User: The target is a bacterial NAD(P)-dependent dehydrogenase of the short-subunit alcohol dehydrogenase family.

Target sequence: MTDDASATAAAQLIEEQAGRLDVLVNNAAIAGGMPQEPTRVDPATIRTVVETNVIGVIRVTNTMMPLLRRSASPRIVNMSSSVGSLTRQAGPAAEQTAGPVAVAYAPSKTFLNAVTLQYARELSGTNILINAGCPGYVATDLNGFRGVRTPEQGAAIAVKLATLPDDGPTGQFFNDTGVVPW

Starting minibinder: MKKDEDESEEERLRRIADESPGPMLFPFPPKEKRKKKEKVIRKLMKEGGYGKSILEVYEEIRKEFE

In silico complex, binder last:
């Protein structure tokens, strides 16, 4: 749950001290606990997870938008997850490569991906770069197919997207090795 | 606070993500103070902003750039 009063207070302080905001990293998220199989989940869990992982991101982004528009080089990074990739969820061996069945968490990241694209479409023609980052649940041969990365490893994509040059990508989904399919 | 000895590595990392810090706010362009921004992002994602409000995380960031 994003704190509206705290977001507004932060925006007011940033306006007073700097007059603009240049980088927003939306990292707050909850997993929602278990069980999350669709046939067993408490619907309230889904609401709580969506409220934090999606609605809260929209709330914070919109609160900061006036300050972001004043930046000469604004960057918005939405921390998502590869479990939100519909391509991977629907692909071969999804159960081994797309994380456990989780009807609150995984679709919340899919929803955040969709929100990221709608912002990118609205902000087309502006200087704002907005992208989704994956901290890296991707299984690889190098990590023995476990596909789970540490929080420190997940920071690399956040750093890269937050520091993109002005001609960098927007409206895309990345991990630290490249483009992640939607 | 909760321990979970039966927790898989994947479940542990998902729980840590559940405790991720709130939004990080930098009033510094991408080119300015880039190395310090990188260090702060890595620090906050590693250590977390667990239990901190958006304003508290921003104030912590601001102190790092004193």
């Amino acid at each position: 749950m994003t704190d509206d009063a705290s977001a507004t207070a932060a925006a007011q302080l940033i306006e007073e001290q700097a007059g603009r905001l240049d980088v927003l990293v939306n990292n707050a998220a909850i997993a929602g606990g278990m069980p999350q199989e669709p046939t067993r989940v408490d619907p309230a869990t889904i609401r709580t997870v969506v409220e934090t992982n999606v609605i809260g991101v929209i709330r914070v982004t919109n609160t900061m938008m006036p300050l972001l528009r004043r930046s000469a080089s604004p960057r918005i990074v939405n921390m998502s997850s590869s479990v939100g990739s519909l391509t991977r969820q629907a692909g071969p061996a999804a159960e081994q490569t797309a994380g456990p069945v989780a009807v609150a968490y995984a679709p919340s990241k899919t929803f955040l991906n969709a929100v990221t694209l709608q912002y990118a479409r609205e902000l087309s023609g502006t200087n704002i770069l907005i992208n989704a980052g994956c901290p890296g649940y991707v299984a690889t041969d190098l990590n023995g197919f476990r596909g789970v990365r540490t929080p420190e490893q997940g920071a690399a994509i956040a750093v890269k997207l937050a520091t993109l040059p002005d001609d960098g990508p927007t409206g895309q989904f990345f991990n630290d090795t490249g483009v992640v399919p939607w | 606070m909760k321990k979970d000895e039966d927790e898989s590595e994947e479940e542990r990392l998902r729980r840590i993500a559940d405790e991720s810090p709130g939004p990080m706010l930098f009033p510094f362009p991408p080119k300015e103070k880039r190395k310090k921004k990188e260090k702060v992002i890595r620090k906050l994602m590693k250590e977390g902003g667990y239990g901190k409000s958006i304003l508290e995380v921003y104030e912590e960031i601001r102190k790092e750039f004193e």

All structures and binding effects here are computed predictions, untested by experiment.

Explain what the binder mutations I16M, D18N and I54E do to binding. I16 has no stable contact, D18 grazes target A29 to G32, and I54 rests on target S6 and A7, its backbone hydrogen-bonding to S6.

Model: They leave predicted binding about unchanged, so the starting design remains the current lead. N18 adds a backbone hydrogen bond with target A31, while E54 adds a bond to target S6 and reaches V60, without evident benefit.

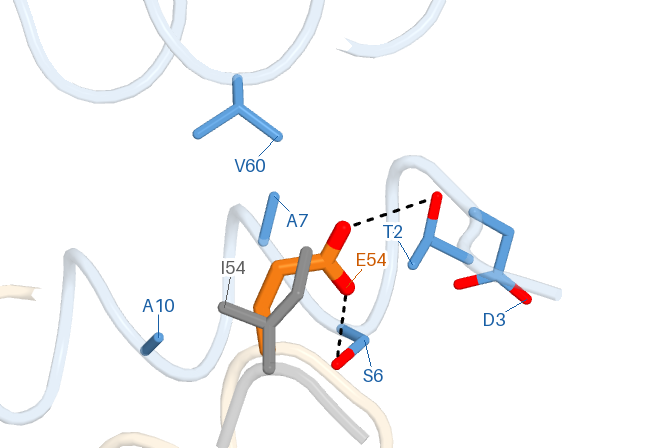
I54E near target S6, A7 and V60, with the old side chain gray, the new one orange and target residues blue. The close-ups each come from a single predicted structure, whose polar contacts are dashed; the text follows the consensus of the predictions, so the two can differ.

User: Briefly: S8T, S20P and P21A, and binding? S8 has no lasting contact, S20 skims target N27 to A29, and P21 shares a backbone hydrogen bond with target A28.

Model: They greatly improve predicted binding, making this mutant the current lead. P20 settles against target A28 and A29, A21's backbone bonds to target N27, and T8 stays free. The binder's first helix gains contacts with target F145, P151 and E152. Moving the proline may shape the loop for a better fit, though no mutation is tested alone.

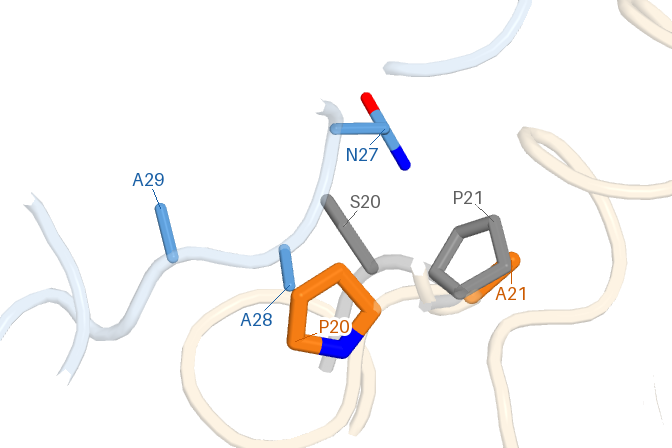
S20P and P21A beside target N27, A28 and A29.

User: Would P30L, K31Q and R42H strengthen the grip? P30 sits against target S73, R75 and T163, K31 has no steady partner, and R42 touches target A155 and hydrogen-bonds to E152's backbone.

Model: No, the predicted grip is much weaker. L30 keeps only target T163, which Q31 brushes, and H42 loses the hydrogen bond. The first helix also loses contacts. Proline's rigidity or arginine's reach may be missed.

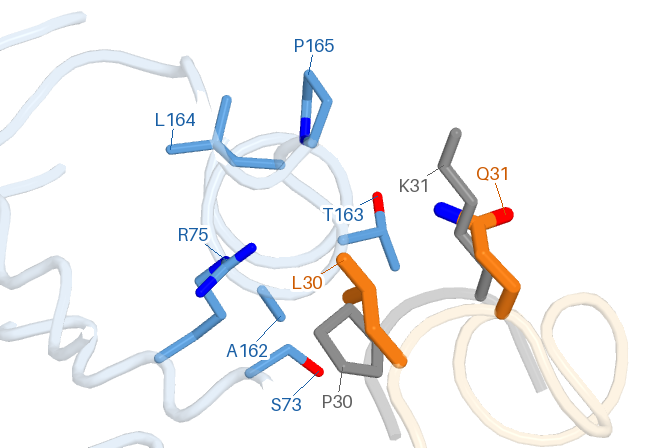
P30L and K31Q near target S73, R75 and T163.

User: Relative to the current lead, is the G22A, K37Y, G49T mutant tighter or looser? G22 lightly touches target V25, N27 and A28; the other two lack stable contacts.

Model: Tighter, by prediction, and it becomes the current lead. A22's backbone bonds to target N27, which T49 grazes, and Y37 lies against target V23 and T163. Binder M24, P27 and P30 gain packing, although the first helix sheds some contacts. Tyrosine plausibly covers exposed nonpolar surface, while replacing glycines may steady the loops.

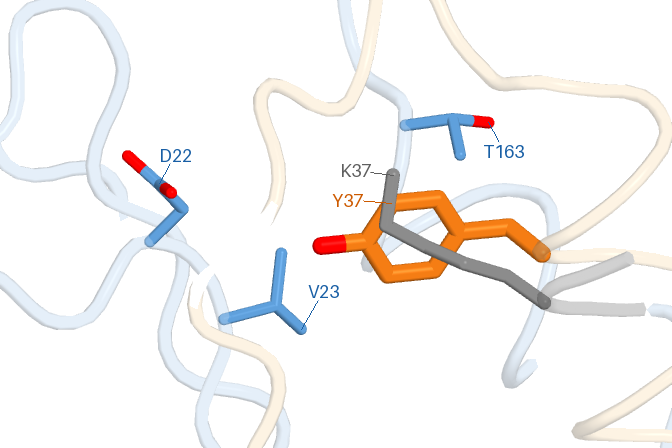
K37Y beside target D22, V23 and T163.

User: Explain what M24I, F26W and R62M do to binding. In the binder's strand, M24 pairs with target V25, and F26 with target D22 and V23. In its third helix, R62 leans on target Q17.

Model: They severely impair predicted binding. The backbone pairing survives, but M62 hardly reaches target Q17, and binder P27 loses target L21. Branched isoleucine and bulky tryptophan may shift the strand, though the contacts hardly explain so large a drop.

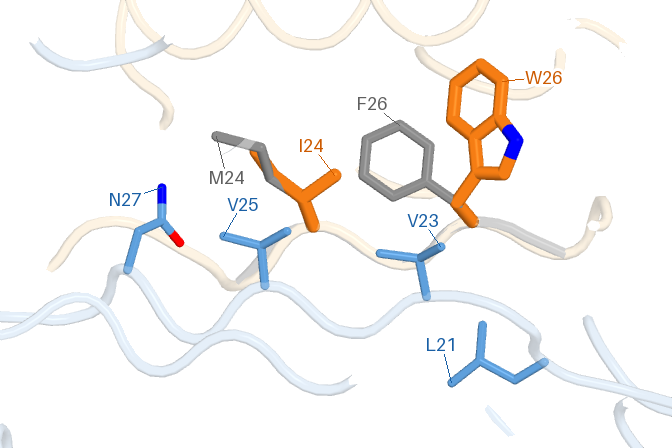
M24I and F26W near target V23 and V25.

User: Briefly: D18F, L25K and F26P, and binding? D18 skims target I30 to G33, L25 nestles among target I14, L21 and M64, and F26 pairs with target D22 and V23.

Model: They sharply impair predicted binding, and no reliable bound structure emerges. Lysine would put a charge in a hydrophobic patch, and proline lacks the backbone NH used in strand pairing, so either could be responsible.

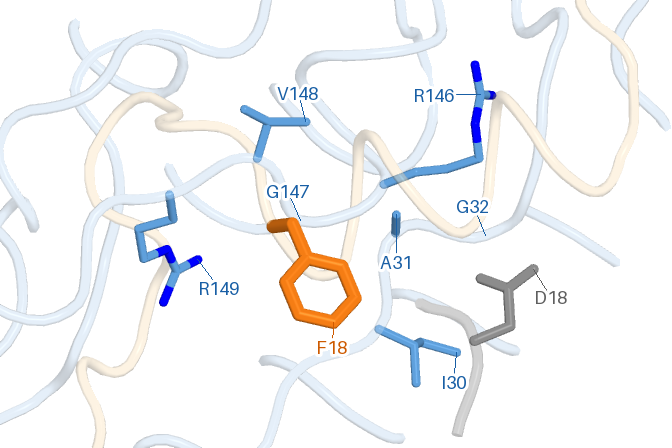
D18F, with the mutant laid onto the current lead's pose, near target I30, A31 and G32.

User: Would D18I, F26M and P27I strengthen the grip? D18 brushes the target's I30 loop, F26 lies on target V23, and P27 on target A18 and L21.

Model: No, the modelled grip weakens greatly. I18 grazes target I30, M26 preserves the pairing, and I27 trades target L21 for R20. Binder P30 loses target V23. Removing the aromatic ring or the proline may loosen the strand's end.

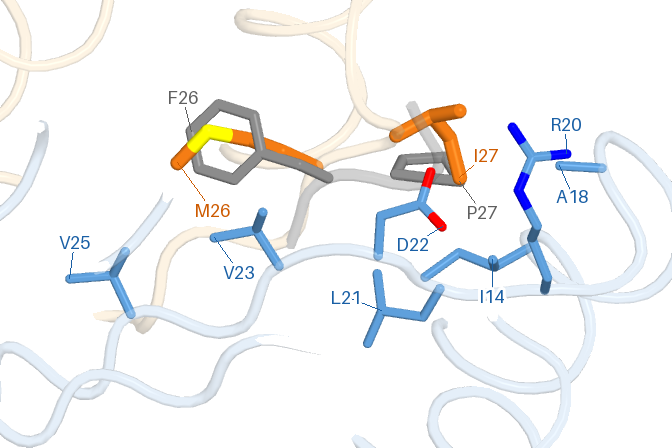
F26M and P27I near target A18, R20, L21 and V23.

User: Is the P27L, E38R, Y58F mutant tighter or looser than the current lead? P27 touches target A18 and L21, E38 touches target V159, and Y58 covers target L13 and I14 while hydrogen-bonding to Q17.

Model: Far looser, in the prediction. All three retain their packing, and L27 adds a backbone bond to target R20, but F58 lacks the hydroxyl that bonds to target Q17. That loss, a more flexible loop or the charge reversal could each contribute.

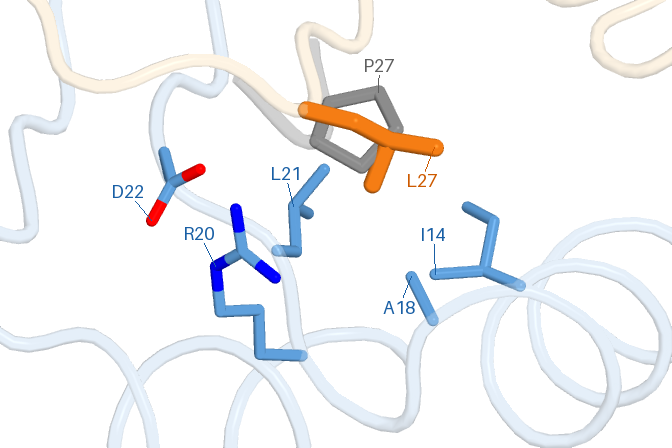
P27L beside target A18, R20 and L21.

User: Explain what D18E, Y37L and Y58W do to binding. D18 skims the target's I30 loop, Y37 covers target V23 and T163, and Y58 meets target L13, I14 and Q17.

Model: They impair predicted binding. E18 grazes target I30, L37 keeps both partners, and W58 keeps its contacts and adds target A18. However, binder P27, P30 and I41 each lose a contact, suggesting that the resized side chains unsettle neighboring packing.

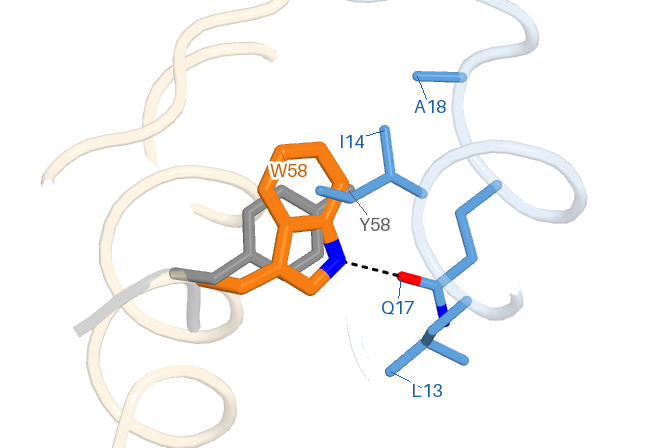
Y58W beside target L13, I14, Q17 and A18.

User: Briefly: P23K, F28L and K46Y, and binding? P23 rests on target V60, F28's backbone bonds to target D22, and K46 just reaches target P151.

Model: They greatly impair predicted binding. Yet K23 spreads over target L24, N26, A28, V57 and V60, L28 keeps the backbone bond, and Y46 meets target E152. Burying lysine's charge among mostly nonpolar residues may cost more than the contacts return, and losing F28's ring may also matter.

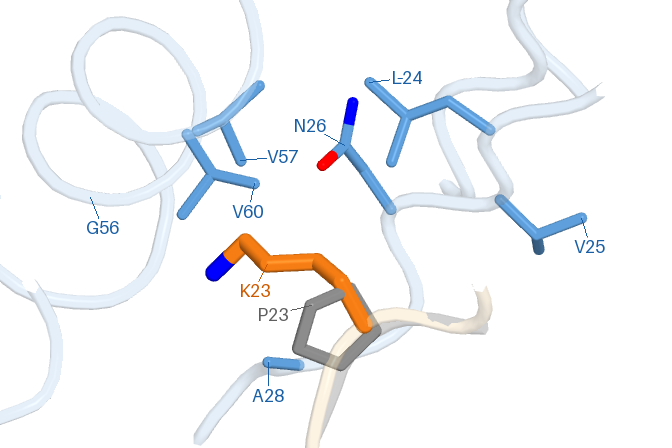
P23K among target L24, N26, V57 and V60.

User: Would R14N, P27M and P30A strengthen the grip? R14 has no steady partner, P27 touches target A18 and L21, and P30 touches target V23, S73 and T163.

Model: No, they are predicted to weaken it greatly. N14 brushes target G33 and M27 keeps both partners, but A30 loses all its contacts. The two prolines probably brace the turn from strand to helix as well as supplying packing.

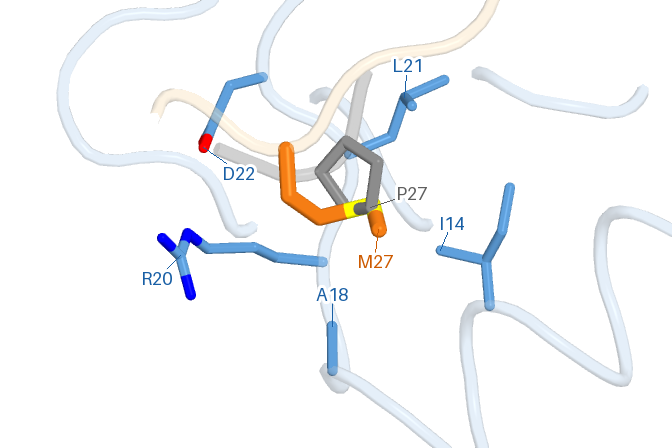
P27M beside target A18 and L21.

User: Relative to the current lead, is the D4H, R14W, Y37M mutant tighter or looser? D4 and R14 make no lasting contact, while Y37 covers target V23 and T163.

Model: Looser, as modelled. H4 stays free and W14 gains target G33, M34 and F145, but M37 loses target T163, and binder P30 and I41 each lose a contact. The tryptophan's packing apparently cannot offset a poorer fit along the second helix.

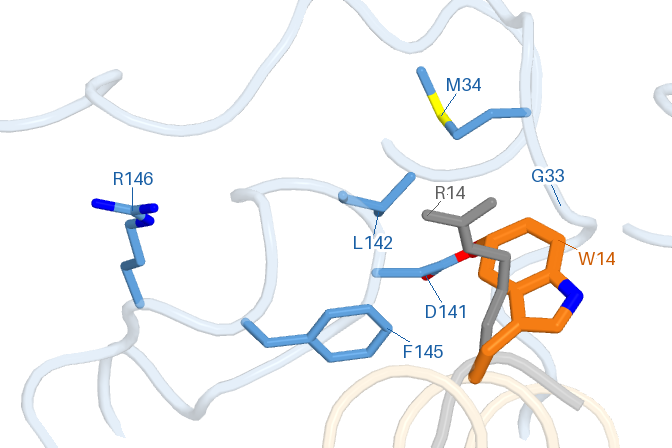
R14W near target G33, M34 and F145.

User: Explain what D18L, L25Y and P30A do to binding. D18 grazes the target's I30 loop, L25 sits among target I14, L21 and M64, and P30 meets target V23, S73 and T163.

Model: They reduce predicted binding. L18 makes only glancing contact, Y25 adds target L24 and V60, and A30 retains just target T163. The lost proline is a plausible cause, since the other mutants replacing it also fare worse, but tyrosine may crowd the hydrophobic patch too.

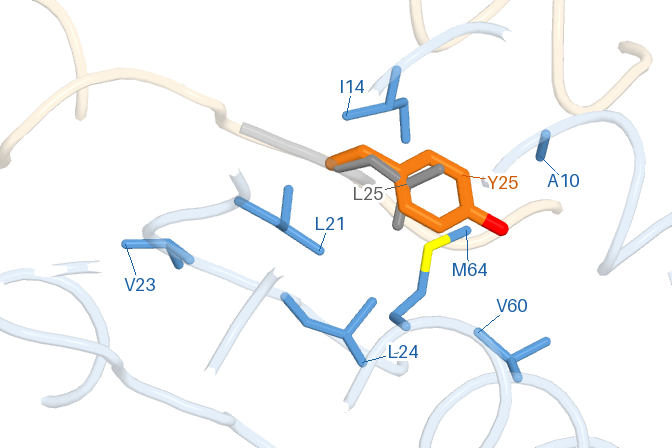
L25Y among target I14, L21, L24, V60 and M64.

User: Briefly: E10Y, F28L and Y37F, and binding? E10 has no stable partner, F28's backbone bonds to target D22, and Y37 lies on target V23 and T163.

Model: They impair it severely, by prediction. Y10 gains target G144 and F145, L28 keeps its bond, and F37 adds target A162. Meanwhile, binder K31 loses its salt bridge to target D166, and P27 and P30 lose some packing. Both F28L mutants fall steeply, hinting that the ring supports this turn, though neither isolates it.

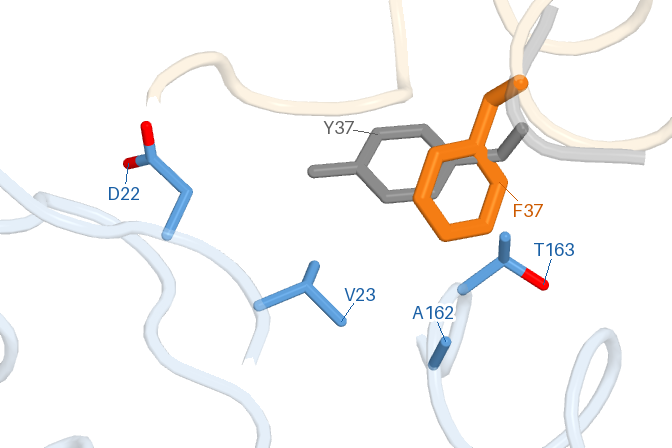
Y37F near target V23, A162 and T163.

User: Would A17G, Y37S and K46R strengthen the grip? A17 shares a backbone bond with target A31, Y37 covers target V23 and T163, and K46 brushes target P151.

Model: No, the expected grip is weaker. None of the new residues holds a steady contact. Serine is probably too small to replace the ring, and glycine may fray the first helix, whose E9 gains contacts but approaches the like-charged target D42.

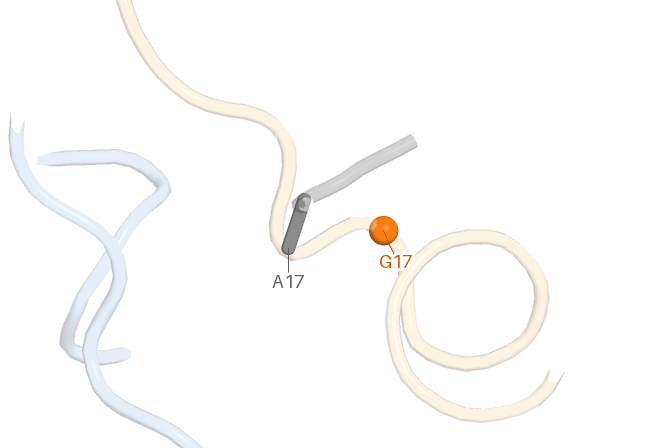
A17G, with the old binder laid onto the new pose and no target residue close enough to draw.

User: Is the E10K, K46R, R62Y mutant tighter or looser than the current lead? E10 lacks a steady contact, K46 grazes target P151, and R62 leans on target Q17.

Model: Neither; predicted affinity roughly matches, and the current lead stays. K10 remains free, R46 skims target E152, and Y62 still rests on target Q17. These positions seem tolerant, with tyrosine's ring perhaps standing in for arginine's long chain.

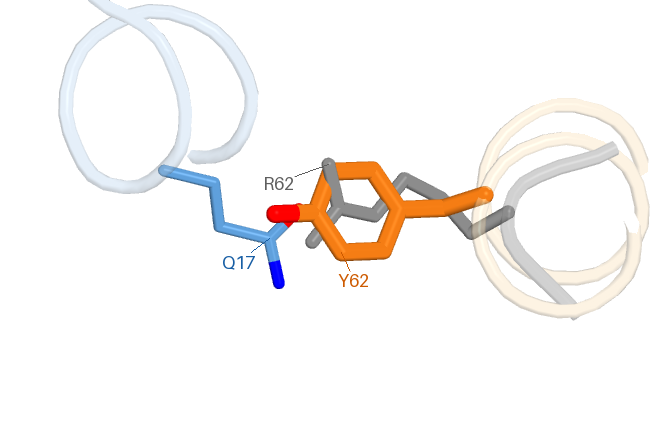
R62Y beside target Q17.

User: Which design is best overall?

Model: The one carrying S8T, S20P, P21A, G22A, K37Y and G49T. It has a confidently modelled interface and is predicted to bind far better than the start.

Final sequence: MKKDEDETEEERLRRIADEPAAPMLFPFPPKEKRKKYEKVIRKLMKEGTYGKSILEVYEEIRKEFE

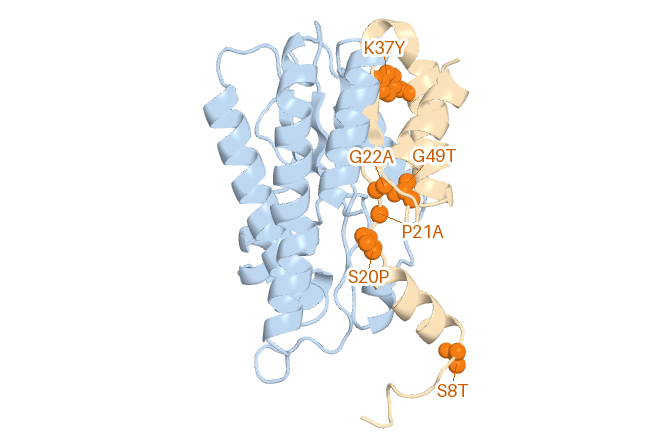
The final complex, with the target pale blue, the binder pale orange and side chains that differ from the start as orange spheres.

User: What does this target want from a binder?

Model: The predictions favor a binder strand at positions 24 to 26 that pairs with target D22 to V25, with nonpolar L25 against target I14, L21 and M64. Before it, they favor a compact proline and alanine loop at 20 to 23, meeting target N27 and V60. After it, they favor keeping P27, F28 and P30.

In the binder's helices, the preferred side chains are tyrosine at 37 over target V23 and T163, and hydrophobic I41 and M45 against target A155, A158 and V159. Nonpolar I54 and L55 line the target's first helix, where binder Y58 offers both a ring for packing and a hydrogen bond to target Q17.

Because the mutations come in groups, these preferences are inferences. They argue against charge at binder positions 23 and 25, proline within the strand, replacing the prolines around it, and shrinking residue 37. Added contacts tend not to help when the existing packing slips.